User: The target is Ragulator complex protein LAMTOR5: MEKELDKHLEETMSNHGVLGTLCADHHGMCLGAKGSVSTEAAGMVTRLSELAGQLDPSSEEDPIICVESDASTLMIKKHDDITMAIHKAKVPT

The starting minibinder is: NSPSDRDRLDFERSLRAAEIALIAMLEAGAKDEGTPTVDGRRFLVRVVSASDPSARGIEEQSRRL

Structure prediction before any mutation:
């Protein structure tokens, strides 16, 4: 499982524009981090996922947090008690 | 200057933007979007469903986990 997760993170890092990836468990512990993200962010990533879930607690699906700026897009999604964050660059200048 | 330092700082700002916006959304009673400013930079923070087309590519990567 852990080897497969690491390979998945490496594959994600090879996608166009991806600057960093992070996965955390439901306790906020880092399962893996590559690139622009730090392992210390795992707790915050998990907390943000929990906050997003509180916006509509009756929802059957976990929501996706999308953070856009002129520099990047950060997406955070929970799936099967694992939260993933993907940090992507905007189009190069 | 190192591009990795700039990218790491941008990641940290994006996390803080998300926190600010989510707290504001909860206080306002469930708006789906916020536009916080962090370190003089504006962010658009949205909470979307897994089926939203704008999130399709990133959502698909998350599903593979």
């Amino acid at each position: 499982m852990e080897k497969e997760l690491d390979k998945h993170l490496e594959e994600t890092m090879s996608n166009h524009g991806v600057l960093g990836t992070l996965c955390a468990d439901h306790h906020g512990m880092c399962l893996g981090a590559k690139g622009s993200v730090s392992t210390e962010a795992a707790g915050m990533v998990t907390r943000l996922s929990e906050l997003a879930g509180q916006l509509d607690p009756s929802s059957e699906e976990d929501p996706i947090i999308c953070v856009e700026s002129d520099a990047s897009t950060l997406m955070i999604k929970k799936h099967d008690d694992i939260t993933m964050a993907i940090h992507k660059a905007k189009v190069p200048t | 200057n190192s591009p990795s330092d700039r990218d790491r700082l941008d990641f940290e700002r994006s996390l803080r933007a998300a926190e600010i916006a989510l707290i504001a959304m909860l206080e306002a009673g469930a708006k789906d979007e916020g536009t916080p400013t962090v370190d003089g930079r504006r962010f658009l923070v949205r909470v979307v469903s897994a089926s939203d087309p704008s999130a399709r590519g990133i959502e698909e990567q998350s599903r593979r986990l």

How does it sit on the target?

Model: All structures and binding effects here are predictions from modelled interfaces, not measurements. The binder's first helix lays F11, L15, A18 and L22 along a hydrophobic surface that includes target M44, L48, L51 and L74. Its strand pairs with the backbone of target I64, C66 and E68. On its second helix, I58 meets target M75.

User: What does D10E+S14H do?

Model: It ranks about the same as the start, which stays. On the first helix, H14 keeps serine's contact with target L74 and adds hydrogen bonds to target S72. E10, however, loses aspartate's hydrogen bonds to target S72 and H87.

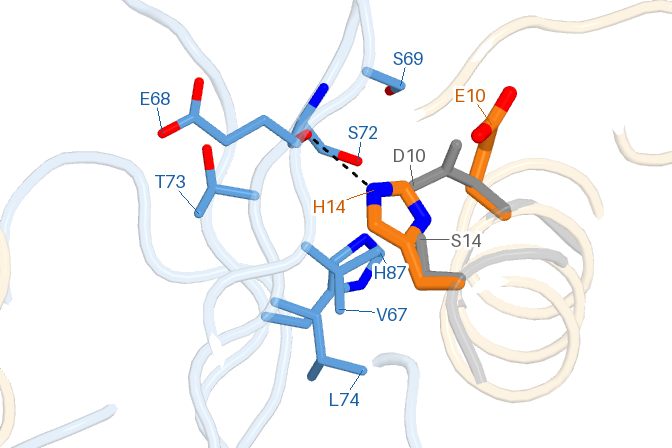
D10E+S14H beside target S72, L74 and H87, with old side chains gray, new ones orange and target residues blue. The close-ups each come from a single predicted structure, whose polar contacts are dashed; the text counts only contacts that most of the models share.

User: And L44N+R46V, on the strand?

Model: The predicted effect is neutral, so neither is kept. The salt bridge from binder R46 to target E68 disappears, but both positions retain their backbone hydrogen bonds, which may matter more here.

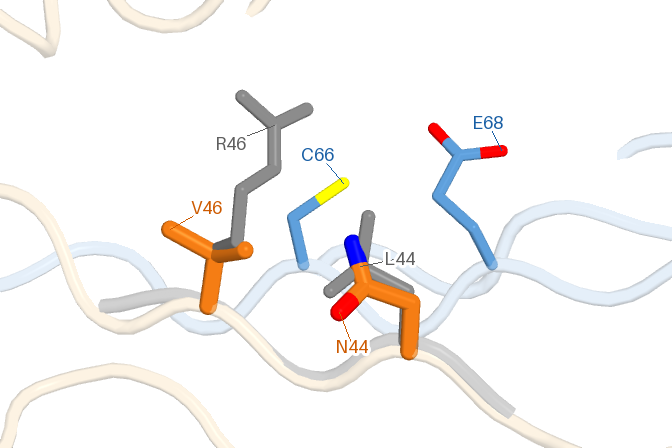
L44N+R46V with target C66 and E68.

User: How does L26R+E59D fare?

Model: It ranks better and becomes the best design so far. On the first helix, R26 trades some of leucine's packing for a hydrogen bond to target Q54. On the second, D59 forms a salt bridge with target K77, which the longer glutamate only grazed. Either mutation could be responsible.

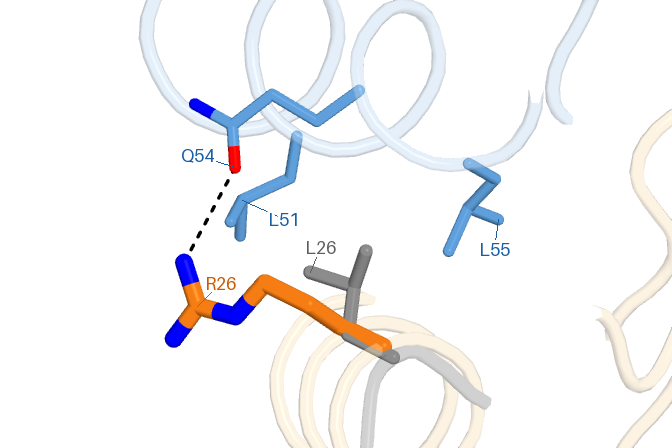
L26R with target L51, Q54 and L55.

User: What about G57L?

Model: The modelled interaction gets stronger, and L57 is carried forward. Glycine made no lasting contact from the second helix, whereas leucine reaches target N15, I86 and K88. The added packing probably helps, as may leucine's greater preference for helices.

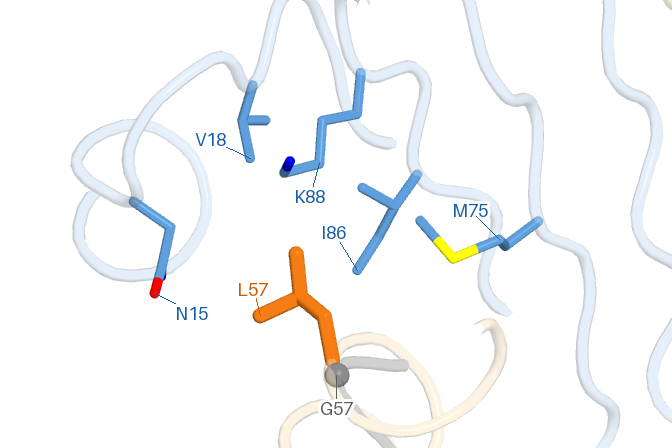
G57L with target N15, I86 and K88.

User: What happens with E12A+E60P?

Model: The predicted effect is negative, so the pair is dropped. Neither helical position holds a target contact before or after, yet binder R26 loses its hydrogen bond to target Q54, and binder A55 leaves target I64. Proline lacks a backbone amide hydrogen and may disturb the second helix, though its effect is not isolated.

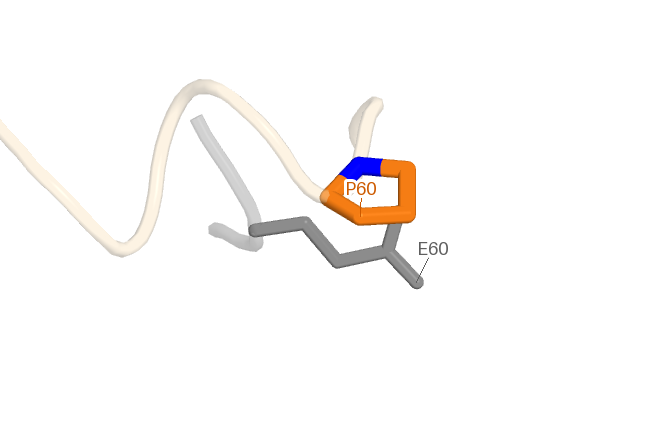
E60P, with no target residue near enough to draw.

User: And S14T+L44Q?

Model: This design ranks level with the best design so far and is not adopted. Threonine, one methyl larger than serine, touches target V67 as well as L74. Binder Q44 preserves the backbone bond to target E68.

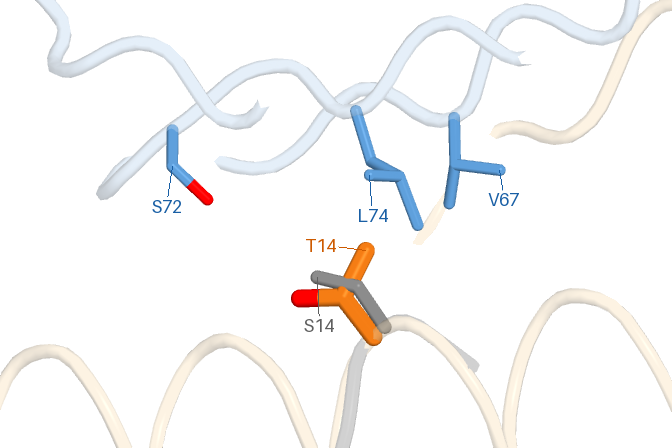
S14T with target V67, S72 and L74.

User: What does V45N+V47M do?

Model: It ranks far worse and is discarded. On the strand, position 45 shifts from target V67 to A52, and position 47 from target A52 to E61. Binder E19 also loses its salt bridge to target R47. Valines suit strands and compact hydrophobic packing, so a polar asparagine, a longer methionine or both may unsettle the fit.

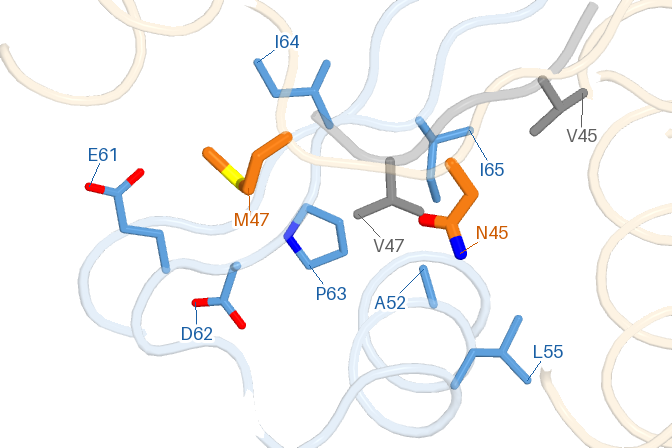
V45N+V47M, with the old binder laid onto the new pose, near target A52, L55 and E61.

User: How about L44Y+S62L?

Model: The modelled interaction gets weaker, so neither stays. Y44 maintains the strand pairing. On the second helix, L62 rests against target K77, H79 and M84 but cannot make serine's hydrogen bond to K77, and binder L65 loses target C23 and I82. Leucine's bulk may displace the binder's tail, though tyrosine could contribute.

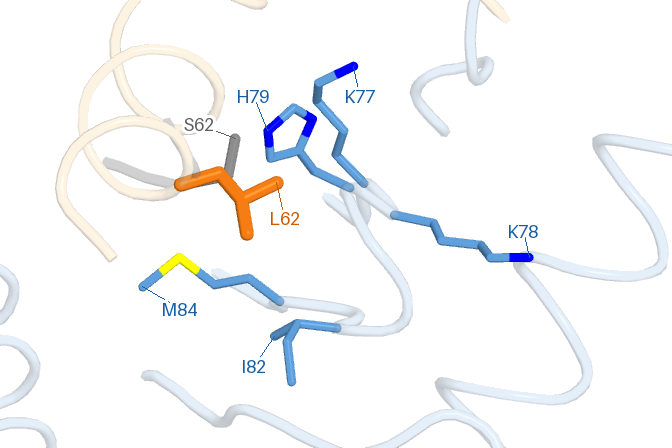
S62L with target K77, H79 and M84.

User: What comes of L22F+I58D?

Model: The predicted effect is strongly negative, and the pair is rejected. F22 keeps leucine's contacts from the first helix and adds target L55. Binder I58 was nestled among target M75, I76, K77, A85 and I86, whereas D58 merely brushes target K88. Putting a charge on that largely hydrophobic patch is the likelier cause.

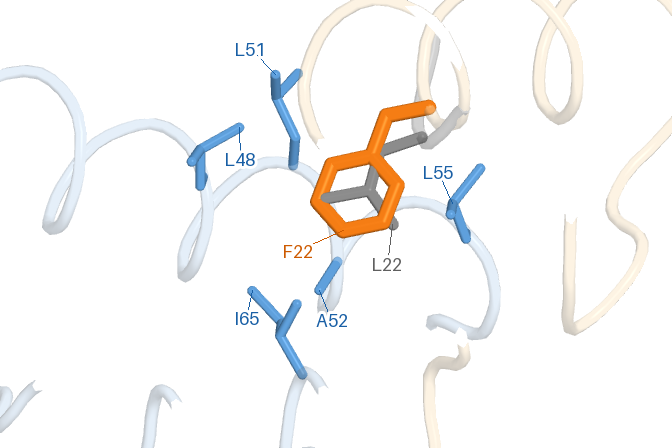
L22F with target L48, L51, A52, L55 and I65.

User: And D10N alone?

Model: The ranking is essentially unchanged, and D10 stays. Asparagine gives up the hydrogen bonds to target S72 and H87, suggesting that they add little overall.

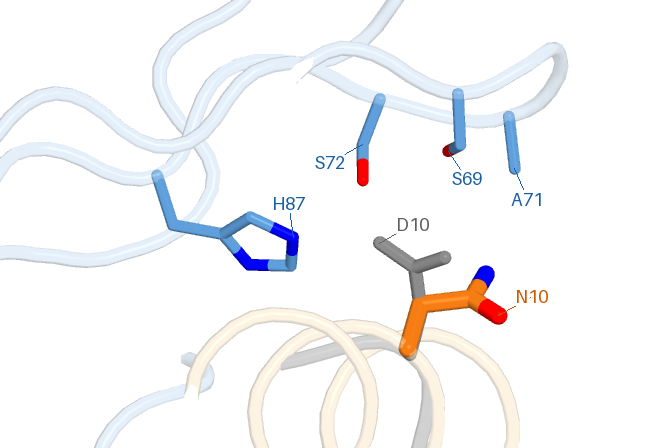
D10N with target A71, S72 and H87.

User: What about D7M+S49N?

Model: The modelled interaction holds steady, so neither is retained. On the first helix, M7 leans on target L19 as aspartate did. In the loop, N49 only skims target E61 and I64, like serine before it.

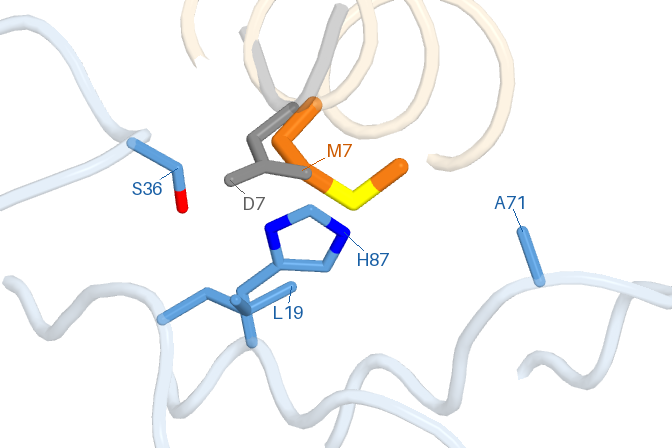
D7M with target L19, S36 and H87.

User: What does S49T do?

Model: Its predicted effect is neutral, and S49 remains. Threonine makes fuller contact with target E61, without an evident benefit.

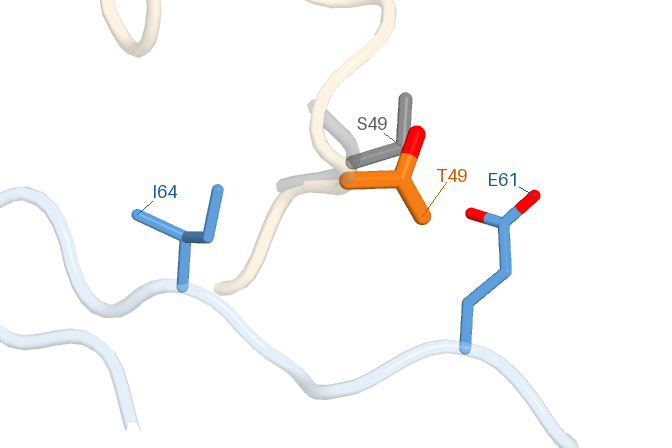
S49T with target E61 and I64.

User: How does A30I+E60R fare?

Model: The predicted effect is positive, making this the best design so far. Loop residue I30 hardly reaches target L55, just like alanine. R60 hydrogen-bonds to target N15, where glutamate had no stable partner. Nearby, binder Q61 gains a hydrogen bond to target E11, although binder S62 and R64 lose polar links to target K77 and E11. The contacts point toward arginine's long reach, but the mutations are not separated.

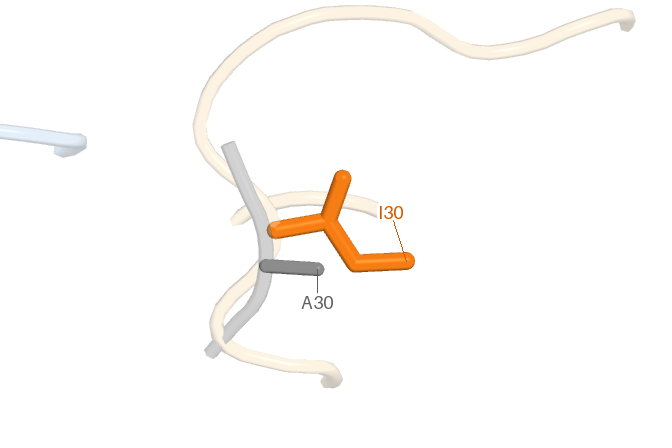
A30I, with no target residue close enough to show.

User: And R60L+R64Y?

Model: The modelled interaction gets much weaker, so both arginines stay. L60 cannot hydrogen-bond to target N15, and binder L57 loses target N15 and I86. Y64 lies against target H8, as arginine did. The second helix seems to sit less well, through either mutation or both.

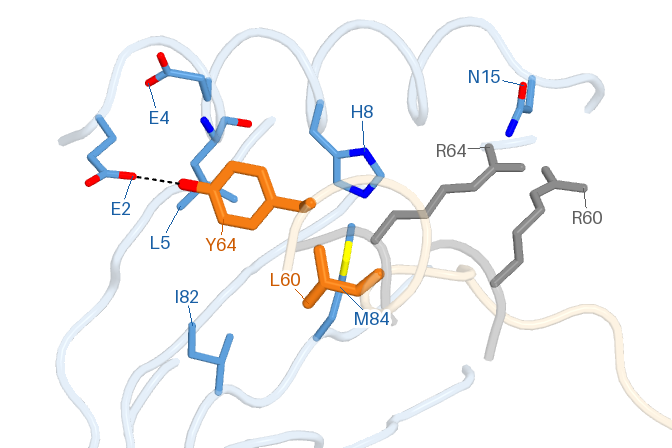
R60L+R64Y with target H8 and N15.

User: What happens with R26T+V48L?

Model: It ranks about even with the best design so far, which stands. The short T26 loses the hydrogen bond to target Q54. L48 keeps its backbone bond to target I64 while its side chain moves from I64 to C66. The Q54 bond may be dispensable, unless the new packing compensates.

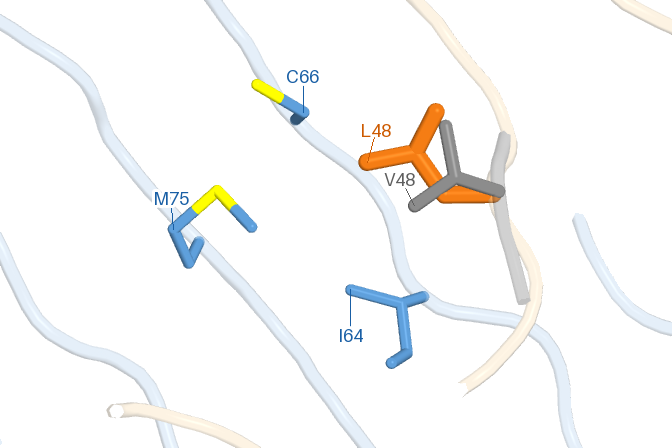
V48L with target I64, C66 and M75.

User: What about I58L?

Model: It ranks worse, so I58 is kept. Leucine touches much the same target patch, exchanging A85 for I76. The contacts alone do not explain the drop; isoleucine's branching near the backbone may simply fit better.

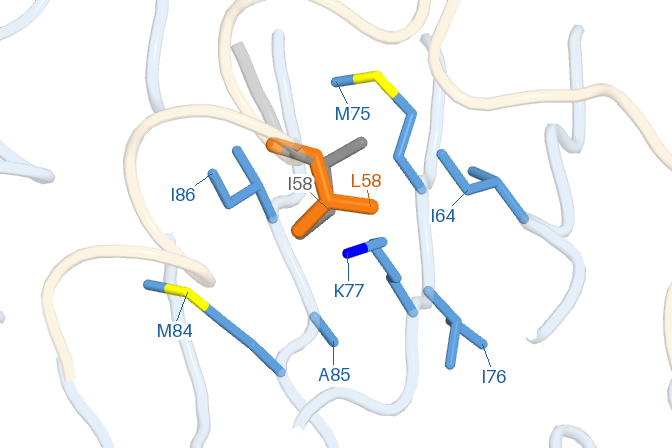
I58L with target M75, I76, A85 and I86.

User: And L22S+R46N?

Model: The predicted effect is negative, and neither is adopted. Binder L22 covered target L48, L51 and A52, while the small, polar serine reaches only L51. N46 keeps its backbone bond but loses the salt bridge to target E68. Because losing that bridge was tolerated in L44N+R46V, reduced hydrophobic packing at position 22 is the more plausible cause.

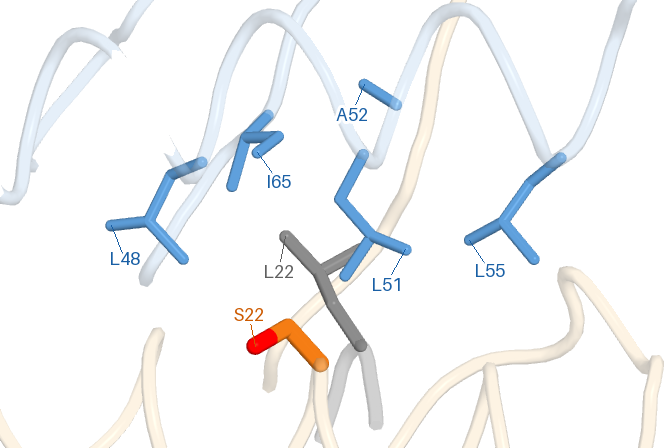
L22S with target L48, L51 and A52.

User: Which design is best overall?

Model: The one carrying L26R+A30I+G57L+E59D+E60R, which ranks far better than the start and has a confidently predicted interface: NSPSDRDRLDFERSLRAAEIALIAMREAGIKDEGTPTVDGRRFLVRVVSASDPSARLIDRQSRRL

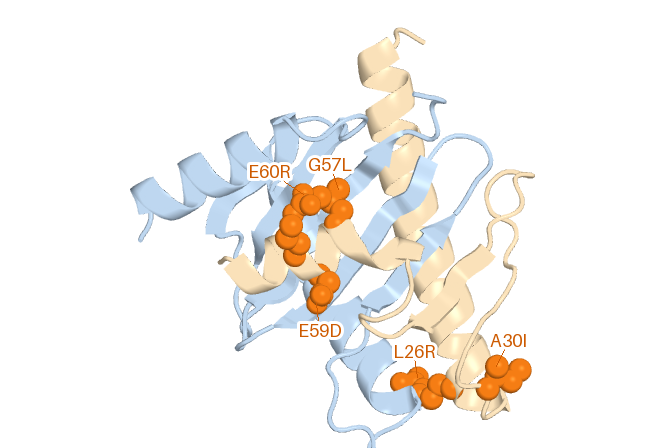
The final complex, with the target pale blue, the binder pale orange and side chains that differ from the start as orange spheres.

User: What does this target want from a binder?

Model: The predictions favor two helices with hydrophobic faces and a paired strand. On the binder's first helix, F11, L15, A18 and L22 supply the nonpolar surface, though only position 22 is varied here. Strand positions 44, 46 and 48 bond through their backbones and tolerate some substitutions, while the valines at 45 and 47 appear best kept.

On the second helix, single mutations give the clearest evidence: leucine is preferred over glycine at 57, and isoleucine over leucine at 58. Beside them, the favored designs pair binder D59 with target K77 and binder R60 with target N15, although neither is tested alone. The changes tried at binder positions 7, 10, 14 and 49 make little difference.

Judging from paired mutations, the predictions disfavor a charge at 58, a small polar residue at 22, proline at 60, replacing both R60 and R64 with hydrophobic residues, and possibly extra bulk at 62.